# Mutating a minibinder against a bacterial 3-hydroxyacyl-ACP dehydratase

The starting design is a 63-residue minibinder modelled against a bacterial 3-hydroxyacyl-ACP dehydratase.

Target sequence: MMENRDIQSILPHRYPFLLVDRIVEVEPGKRGIGIKNLTGKEWCLNGGSAYPPVLLLESLAQVGGIVLGSKAREENPDSRFAGLFAGVSDFQFQRSPVLGEQIMLKVELSQSLASIYRFNSEVHVGGEKIAGGQILLSFSRTA

Starting binder: MIMRINMEDGVLTIIIEKDGKTYILRSKVEGNDILENILKVARGEDVEAEDPEEAIEVLKEAL

Predicted starting complex, target first:
Amino acid sequence: MMENRDIQSILPHRYPFLLVDRIVEVEPGKRGIGIKNLTGKEWCLNGGSAYPPVLLLESLAQVGGIVLGSKAREENPDSRFAGLFAGVSDFQFQRSPVLGEQIMLKVELSQSLASIYRFNSEVHVGGEKIAGGQILLSFSRTA
Amino acid sequence: MIMRINMEDGVLTIIIEKDGKTYILRSKVEGNDILENILKVARGEDVEAEDPEEAIEVLKEAL
Repeated sequence: MMENRDIQSILPHRYPFLLVDRIVEVEPGKRGIGIKNLTGKEWCLNGGSAYPPVLLLESLAQVGGIVLGSKAREENPDSRFAGLFAGVSDFQFQRSPVLGEQIMLKVELSQSLASIYRFNSEVHVGGEKIAGGQILLSFSRTA
Repeated sequence: MIMRINMEDGVLTIIIEKDGKTYILRSKVEGNDILENILKVARGEDVEAEDPEEAIEVLKEAL
């Protein structure tokens, strides 16, 4: 289990605002599960309580970055790296989660070529899948 | 309301289903920031859609 402090050590300046509270499972370079508890209102776009659907994509990308970064750190503990959103394929939002809900962010690597990584991804609330699709990340060592 | 997003091959496609009507918005991808590309569409920048004003308003509601 990773706490916010440990997540930030893996996701440096690419993500100045962290959209994942905890990593509850990680297989480095393969898959990960993160949790975000919706307790703040700073990301509600219309003054309501719903989490913006587009931020679900960023939350999933952060979990994916942790999966890849964890592998890089296993291979070289001094690794520095950068990750970018590279694409989205067939991503569907059934509903937005709301204030008071806990979202579960699941990613699993399905393909990689050079610095591009494709993840199958799902978002769940209380066992209900509320969003899912494939995300692509560009991830490479910077120093 | 159901939203689907695709960003591949330099094209961002957003499909929204609301009240039995389907809205399709397309835009050319600029850079790698998915959130910024979606927000540019919401601002009406380089948007291709059947009824852009209505489609953009529906997108703003979905965001």

The binder's first strand runs alongside the target, with M3, I5 and M7 making backbone hydrogen bonds to target F93, F91 and V88, respectively. Binder I34, in the first helix, rests on target F85 and V88, while binder L35, I38 and L63 gather around target V54.

All structures and binding outcomes here are computational estimates, and none has been measured. Each candidate is compared with the reference, the best design so far.

## A to M at position 62

Is this mutation predicted to strengthen binding?

Result: Yes, and the candidate becomes the reference. In the binder's second helix, A62 only grazes target P53, and M62 grazes both P52 and P53. Binder I2 gains packing and a backbone hydrogen bond with target F93, while binder I34 loses target V88. The benefit may come from better seating of the strand, since methionine itself adds little contact.

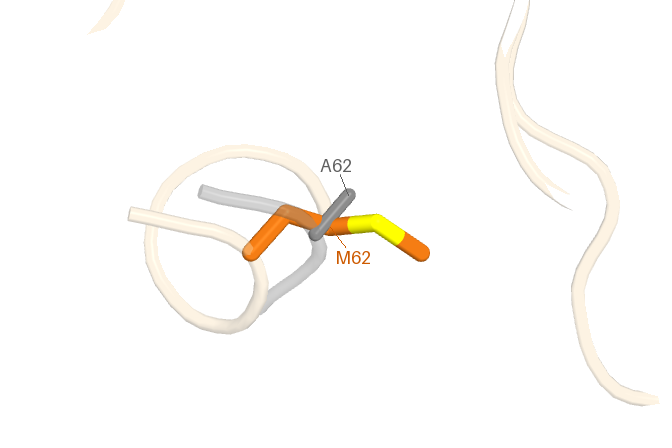
A to M at binder position 62, old side chain gray and new orange, with no target residue (blue in these close-ups) near enough to draw. The close-ups each come from a single predicted structure, whose polar contacts are dashed; the text goes by what most predictions agree on, which may be fewer bonds.

## N to D at position 6 and M to I at position 7

In what direction, if any, do these mutations move predicted binding?

Result: It stays about level, so the reference stands. Binder D6 keeps asparagine's hydrogen bond to the backbone of target D90. Binder I7, like methionine, pairs with the backbone of target V88 and packs against that residue.

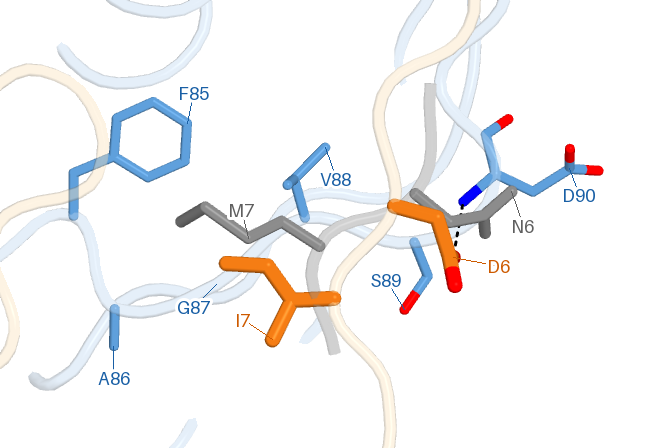
The mutations at binder positions 6 and 7, beside target F85 through D90.

## I to D at position 5

How does modelled binding shift with this candidate?

Result: It drops sharply. Binder I5 pairs with the backbone of target F91 and leans on F93; with aspartate, no reliable pose emerges. Placing a charge against that aromatic surface is probably costly.

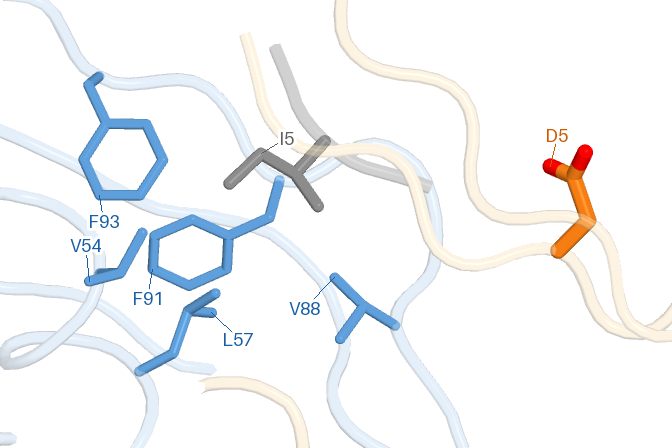
I to D at binder position 5, laid onto the earlier pose, with target V54, L57, V88, F91 and F93.

## R to L at position 4 and I to G at position 38

Is predicted binding lower or higher after these mutations?

Result: Much lower. Binder L4 still touches target Q92 but cannot form arginine's salt bridge with D90. Binder G38 hardly reaches target V54, which isoleucine covers. New contacts with target L57, F85 and A86 apparently do not compensate, and the blame cannot be divided between the mutations.

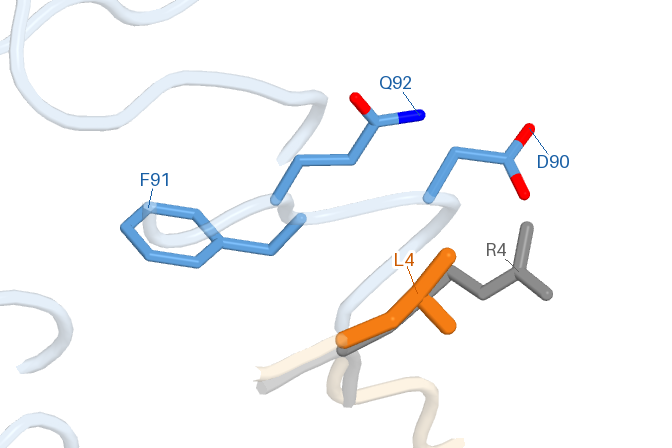
R to L at binder position 4, with target D90, F91 and Q92.

## E to K at position 30

Is this a predicted gain, loss or wash?

Result: A wash. Neither side chain in this binder loop makes lasting contact with the target, which may explain why reversing the charge matters little. Binder I34 regains target V88, while binder M3 loses target P53.

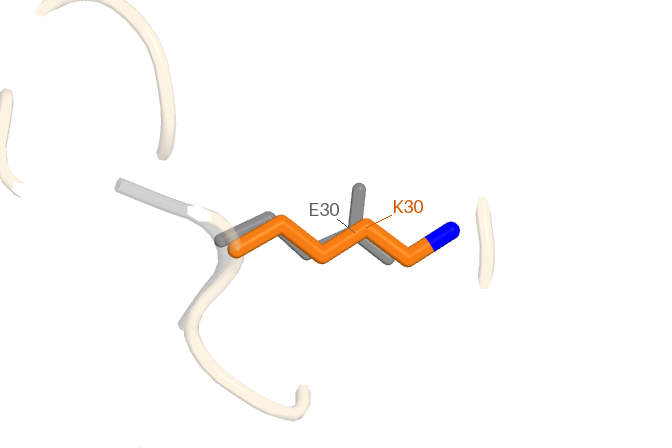
E to K at binder position 30, with no target residue close enough to draw.

## M to F at position 1 and I to L at position 38

Do these mutations strengthen binding in the model?

Result: No, it gets far weaker. Binder M1 lies against target Q92, whereas F1 sits on P53, and binder I2 loses its packing and backbone bond with target F93. Binder L38 still covers target V54. The disturbed strand tip is the likelier cause, though this pair does not isolate it.

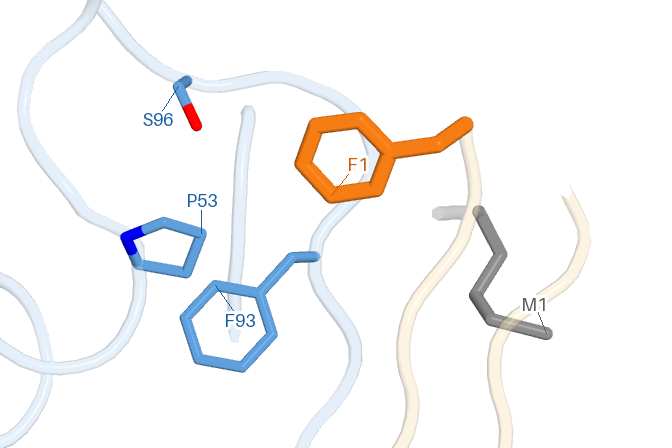
M to F at binder position 1, the old binder laid onto the new pose, with target P53, F93 and S96.

## N to M at position 6

Which way, if at all, does predicted binding move?

Result: Downward. Binder N6 hydrogen-bonds to the backbone of target D90, while methionine merely brushes V88 and D90. Since aspartate keeps that bond and is tolerated in an earlier pair, the position seems to suit a short polar side chain.

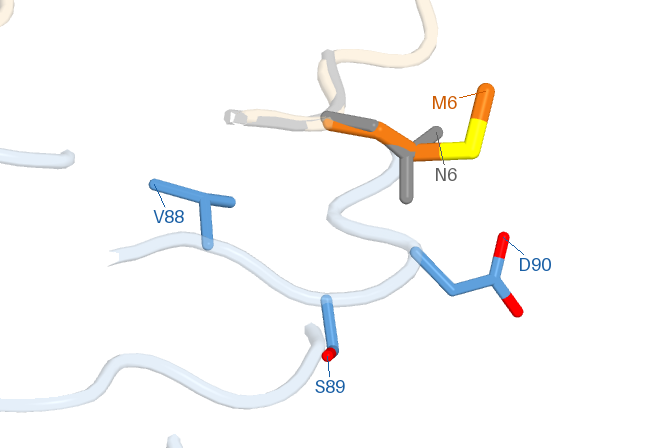
N to M at binder position 6, with target V88, S89 and D90.

## I to H at position 34

What shift, if any, is expected in binding?

Result: A steep fall. Binder I34 packs against target F85, and the histidine candidate has no dependable pose. A flat, polar ring is probably a poor substitute for a branched hydrocarbon on this hydrophobic patch.

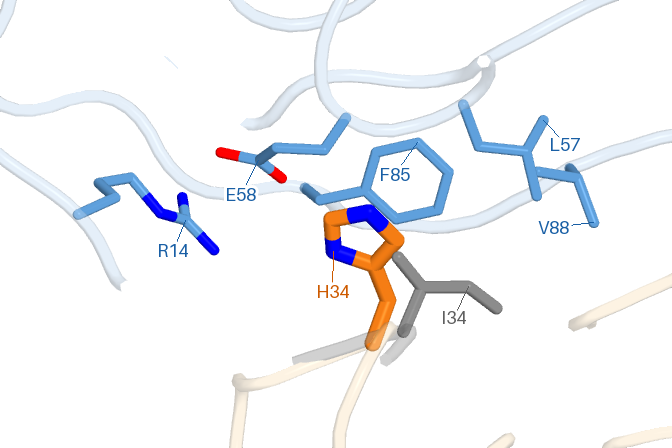
I to H at binder position 34, with target R14, L57, E58, F85 and V88.

## M to Y at position 7

Is computed binding lower or higher afterward?

Result: Essentially the same. Binder Y7 keeps the backbone bond to target V88, while its packing moves from V88 to A86. Binder I34 picks up target V88 and binder M62 settles onto target P53, without a net advantage.

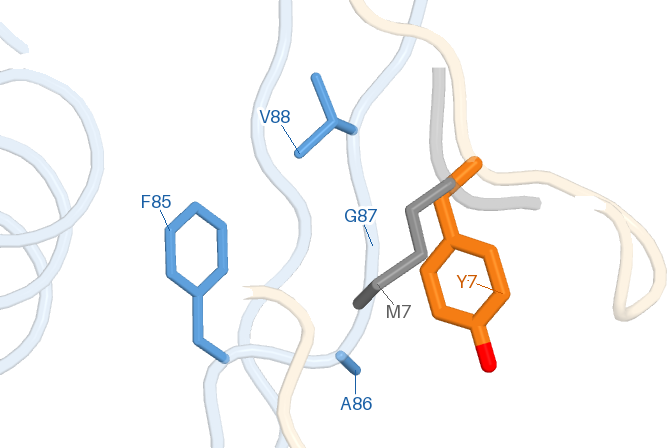
M to Y at binder position 7, with target F85, A86, G87 and V88.

## E to K at position 8 and M to A at position 62

Does the model call this pair a gain, a loss or a wash?

Result: A large loss. In the reference, binder E8 touches and hydrogen-bonds to target S89, and binder M62 skims target P52 and P53. The candidate finds no trustworthy pose. Restoring A62 leaves K8 as the only difference from the starting design, which suggests that lysine is poorly tolerated here, at least alongside A62.

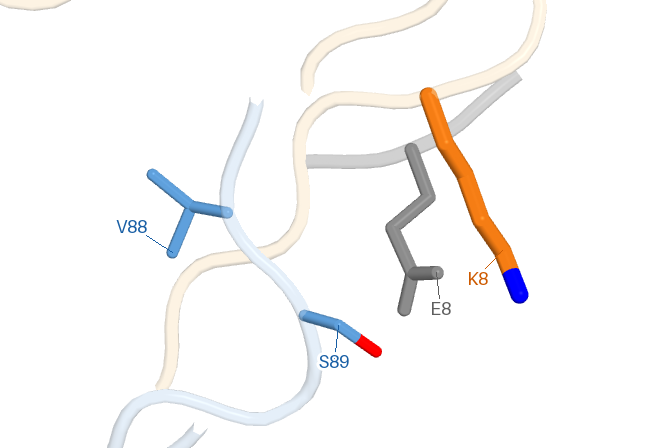
E to K at binder position 8, with target V88 and S89.

## N to S at position 32 and I to G at position 38

Are these mutations expected to strengthen binding?

Result: No, it weakens. Binder N32 rests on target F85, but the shorter serine only skims L84 and F85. Binder G38 again leaves target V54 mostly uncovered. Binder I5 loses target F93, although contacts with target L55, L57 and F85 appear elsewhere. Both candidates with G38 fare poorly, hinting that this position needs bulk, but neither tests it alone.

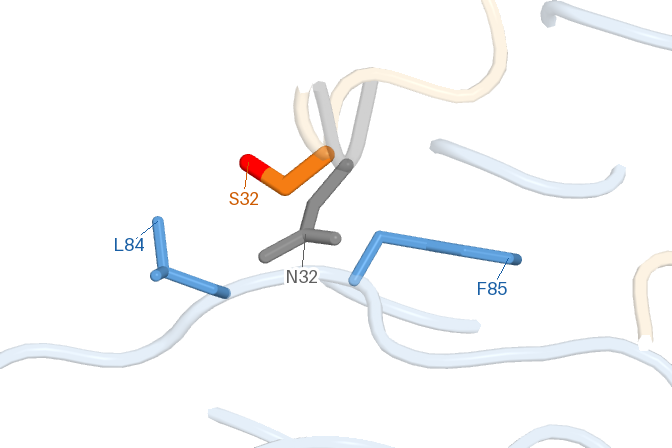
N to S at binder position 32, the old binder laid onto the new pose, with target L84 and F85.

## L to I at position 35 and L to V at position 63

In what direction, if any, does predicted binding go?

Result: Upward, and both mutations enter the reference. Binder I35 retains leucine's contact with target V54 and adds E58. Binder V63 stays on target V54, though the backbone hydrogen bond to target N46 disappears. Binder I34 gains target V88, and binder M62 gains target P53. These branched side chains may fit the target's helix more snugly, but neither earns the credit alone.

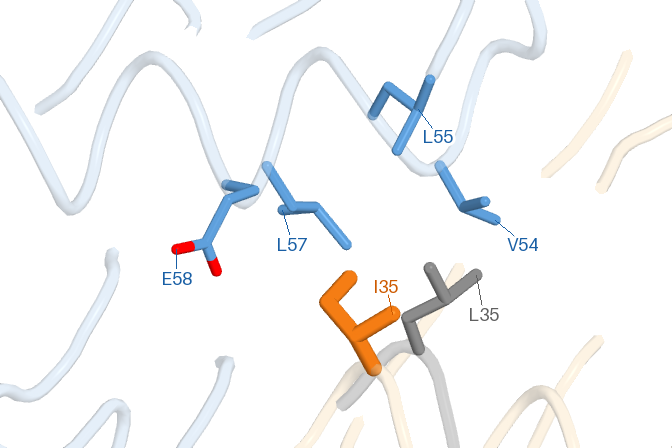
L to I at binder position 35, with target V54, L55, L57 and E58.

## M to Y at position 1

How does modelled binding respond?

Result: It shifts far downward. Binder M1 packs on target Q92 and makes a backbone hydrogen bond to Q94; tyrosine instead bonds to S96. Binder I2 loses its backbone bond to target F93 and its packing on F93 and Q94. Phenylalanine is accompanied by a similar loss, so an aromatic ring here may pull the strand tip away.

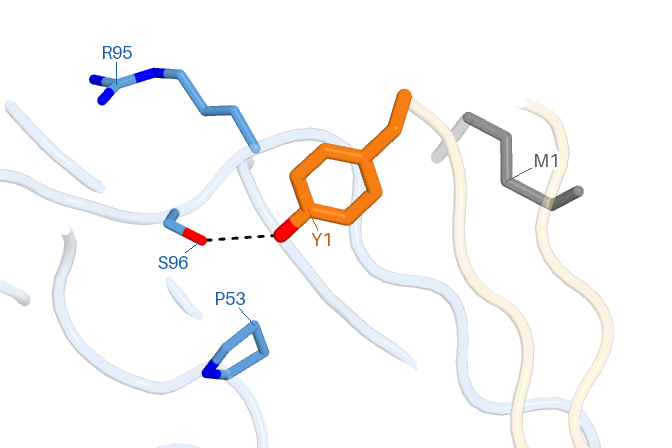
M to Y at binder position 1, the old binder laid onto the new pose, with target P53, R95 and S96.

## M to F at position 7

Is predicted binding lower or higher with this mutation?

Result: Neither; it is about the same. Binder F7 preserves the backbone bond to target V88. Binder I5 gains packing on target V88 and binder M62 a backbone bond to target V54, to no clear benefit. With isoleucine and tyrosine also tolerated, position 7 seems to contribute mainly through its backbone.

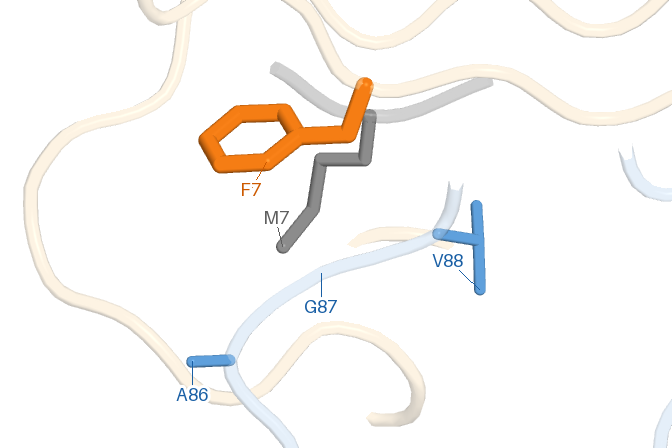
M to F at binder position 7, with target A86, G87 and V88.

## R to Q at position 4

Gain, loss or wash in the prediction?

Result: A gain, and this candidate becomes the reference. In the design it replaces, binder R4 rests on target Q92 without the earlier salt bridge. Glutamine keeps that packing and hydrogen-bonds to target D90, perhaps because its shorter, neutral side chain fits the gap well. Binder I34 adds target A86 and G87, and binder M62 forms a backbone bond to target V54, while binder E8 loses its bond to target S89.

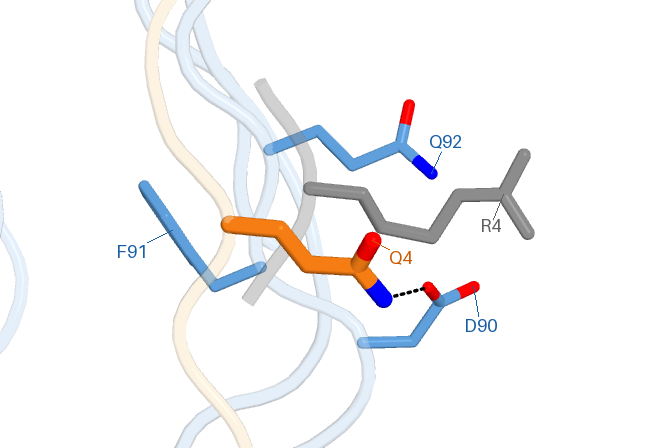
R to Q at binder position 4, with target D90, F91 and Q92.

## L to R at position 39 and E to K at position 61

Do these mutations strengthen computed binding?

Result: No, it gets weaker. Binder L39 has no steady target contact and R39 only brushes target L55, while K61 gives up glutamate's faint touch on target P53. Binder I34 loses its backbone bond to target F85 and its packing on A86. That may outweigh renewed strand contacts and the separation of the like charges on binder D33 and target E58, but the mutated residues' own contacts explain little.

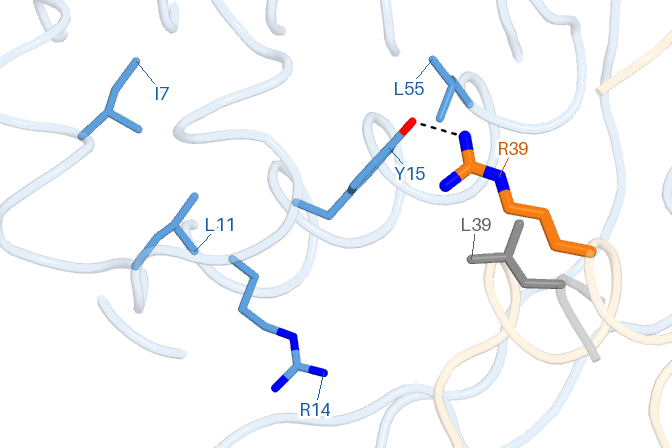
L to R at binder position 39, with target I7, L11, R14, Y15 and L55.

## I to N at position 5

Where does this mutation send predicted binding?

Result: Far downward. Binder I5 pairs with target F91 and packs on F93, whereas asparagine, like aspartate, yields no convincing pose. Because asparagine is neutral, the shared problem is probably lost hydrophobic packing more than charge alone.

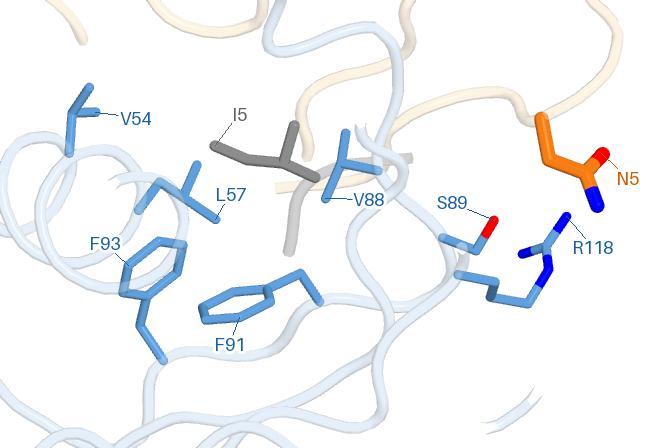
I to N at binder position 5, laid onto the earlier pose, with target residues including V88, F91 and F93.

## V to A at position 63

How does expected binding shift, if at all?

Result: It falls steeply. Binder V63 packs on target V54, but alanine only grazes N46, P52 and P53, and the pose moves. Binder I34 loses its backbone bond to target F85 and its packing on A86 and G87, despite new contacts elsewhere with target L84 and V88. Leucine and valine both reach target V54, so alanine seems too small to anchor this end.

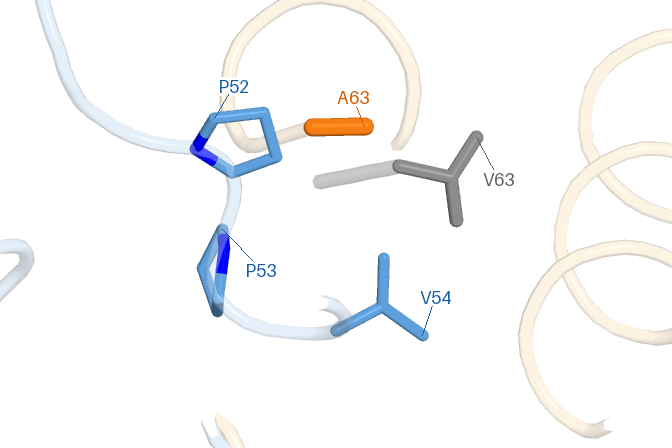
V to A at binder position 63, with target P52, P53 and V54.

## The best design and what this target wants

The best design carries R to Q at position 4, L to I at position 35, A to M at position 62 and L to V at position 63. It is predicted to bind far better than the start, with a confidently modelled interface.

Final binder: MIMQINMEDGVLTIIIEKDGKTYILRSKVEGNDIIENILKVARGEDVEAEDPEEAIEVLKEMV

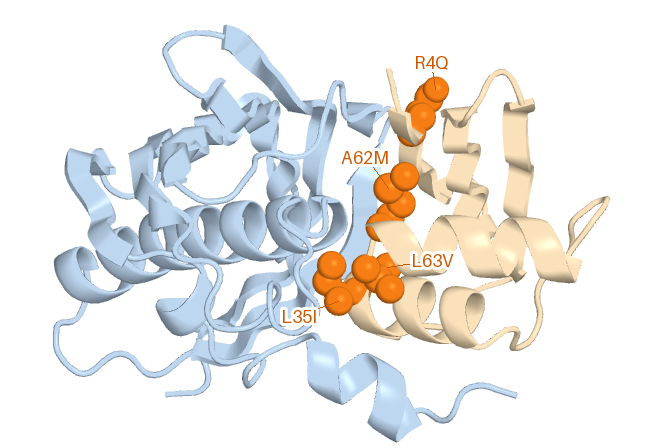
The final complex, with the target pale blue, the binder pale orange and the side chains that differ from the start as orange spheres.

The predictions favor a binder strand paired with target V88, F91 and F93. Along it, they prefer methionine at position 1, hydrophobic isoleucine at 5, and polar side chains at 4 and 6 that hydrogen-bond to target D90. Position 7 accepts several sizeable side chains, including aromatic ones.

They also favor branched hydrocarbons beside that strand: binder I34 on target F85 through V88, binder I35 near target E58 and F85, and binder I38 and V63 on target V54, with binder M62 against target P53.

The models argue against aspartate or asparagine at binder position 5, histidine at 34, tyrosine at 1, methionine at 6 and alanine at 63. Phenylalanine at 1, lysine at 8 and glycine at 38 also look unfavorable, though each is tried only alongside another mutation.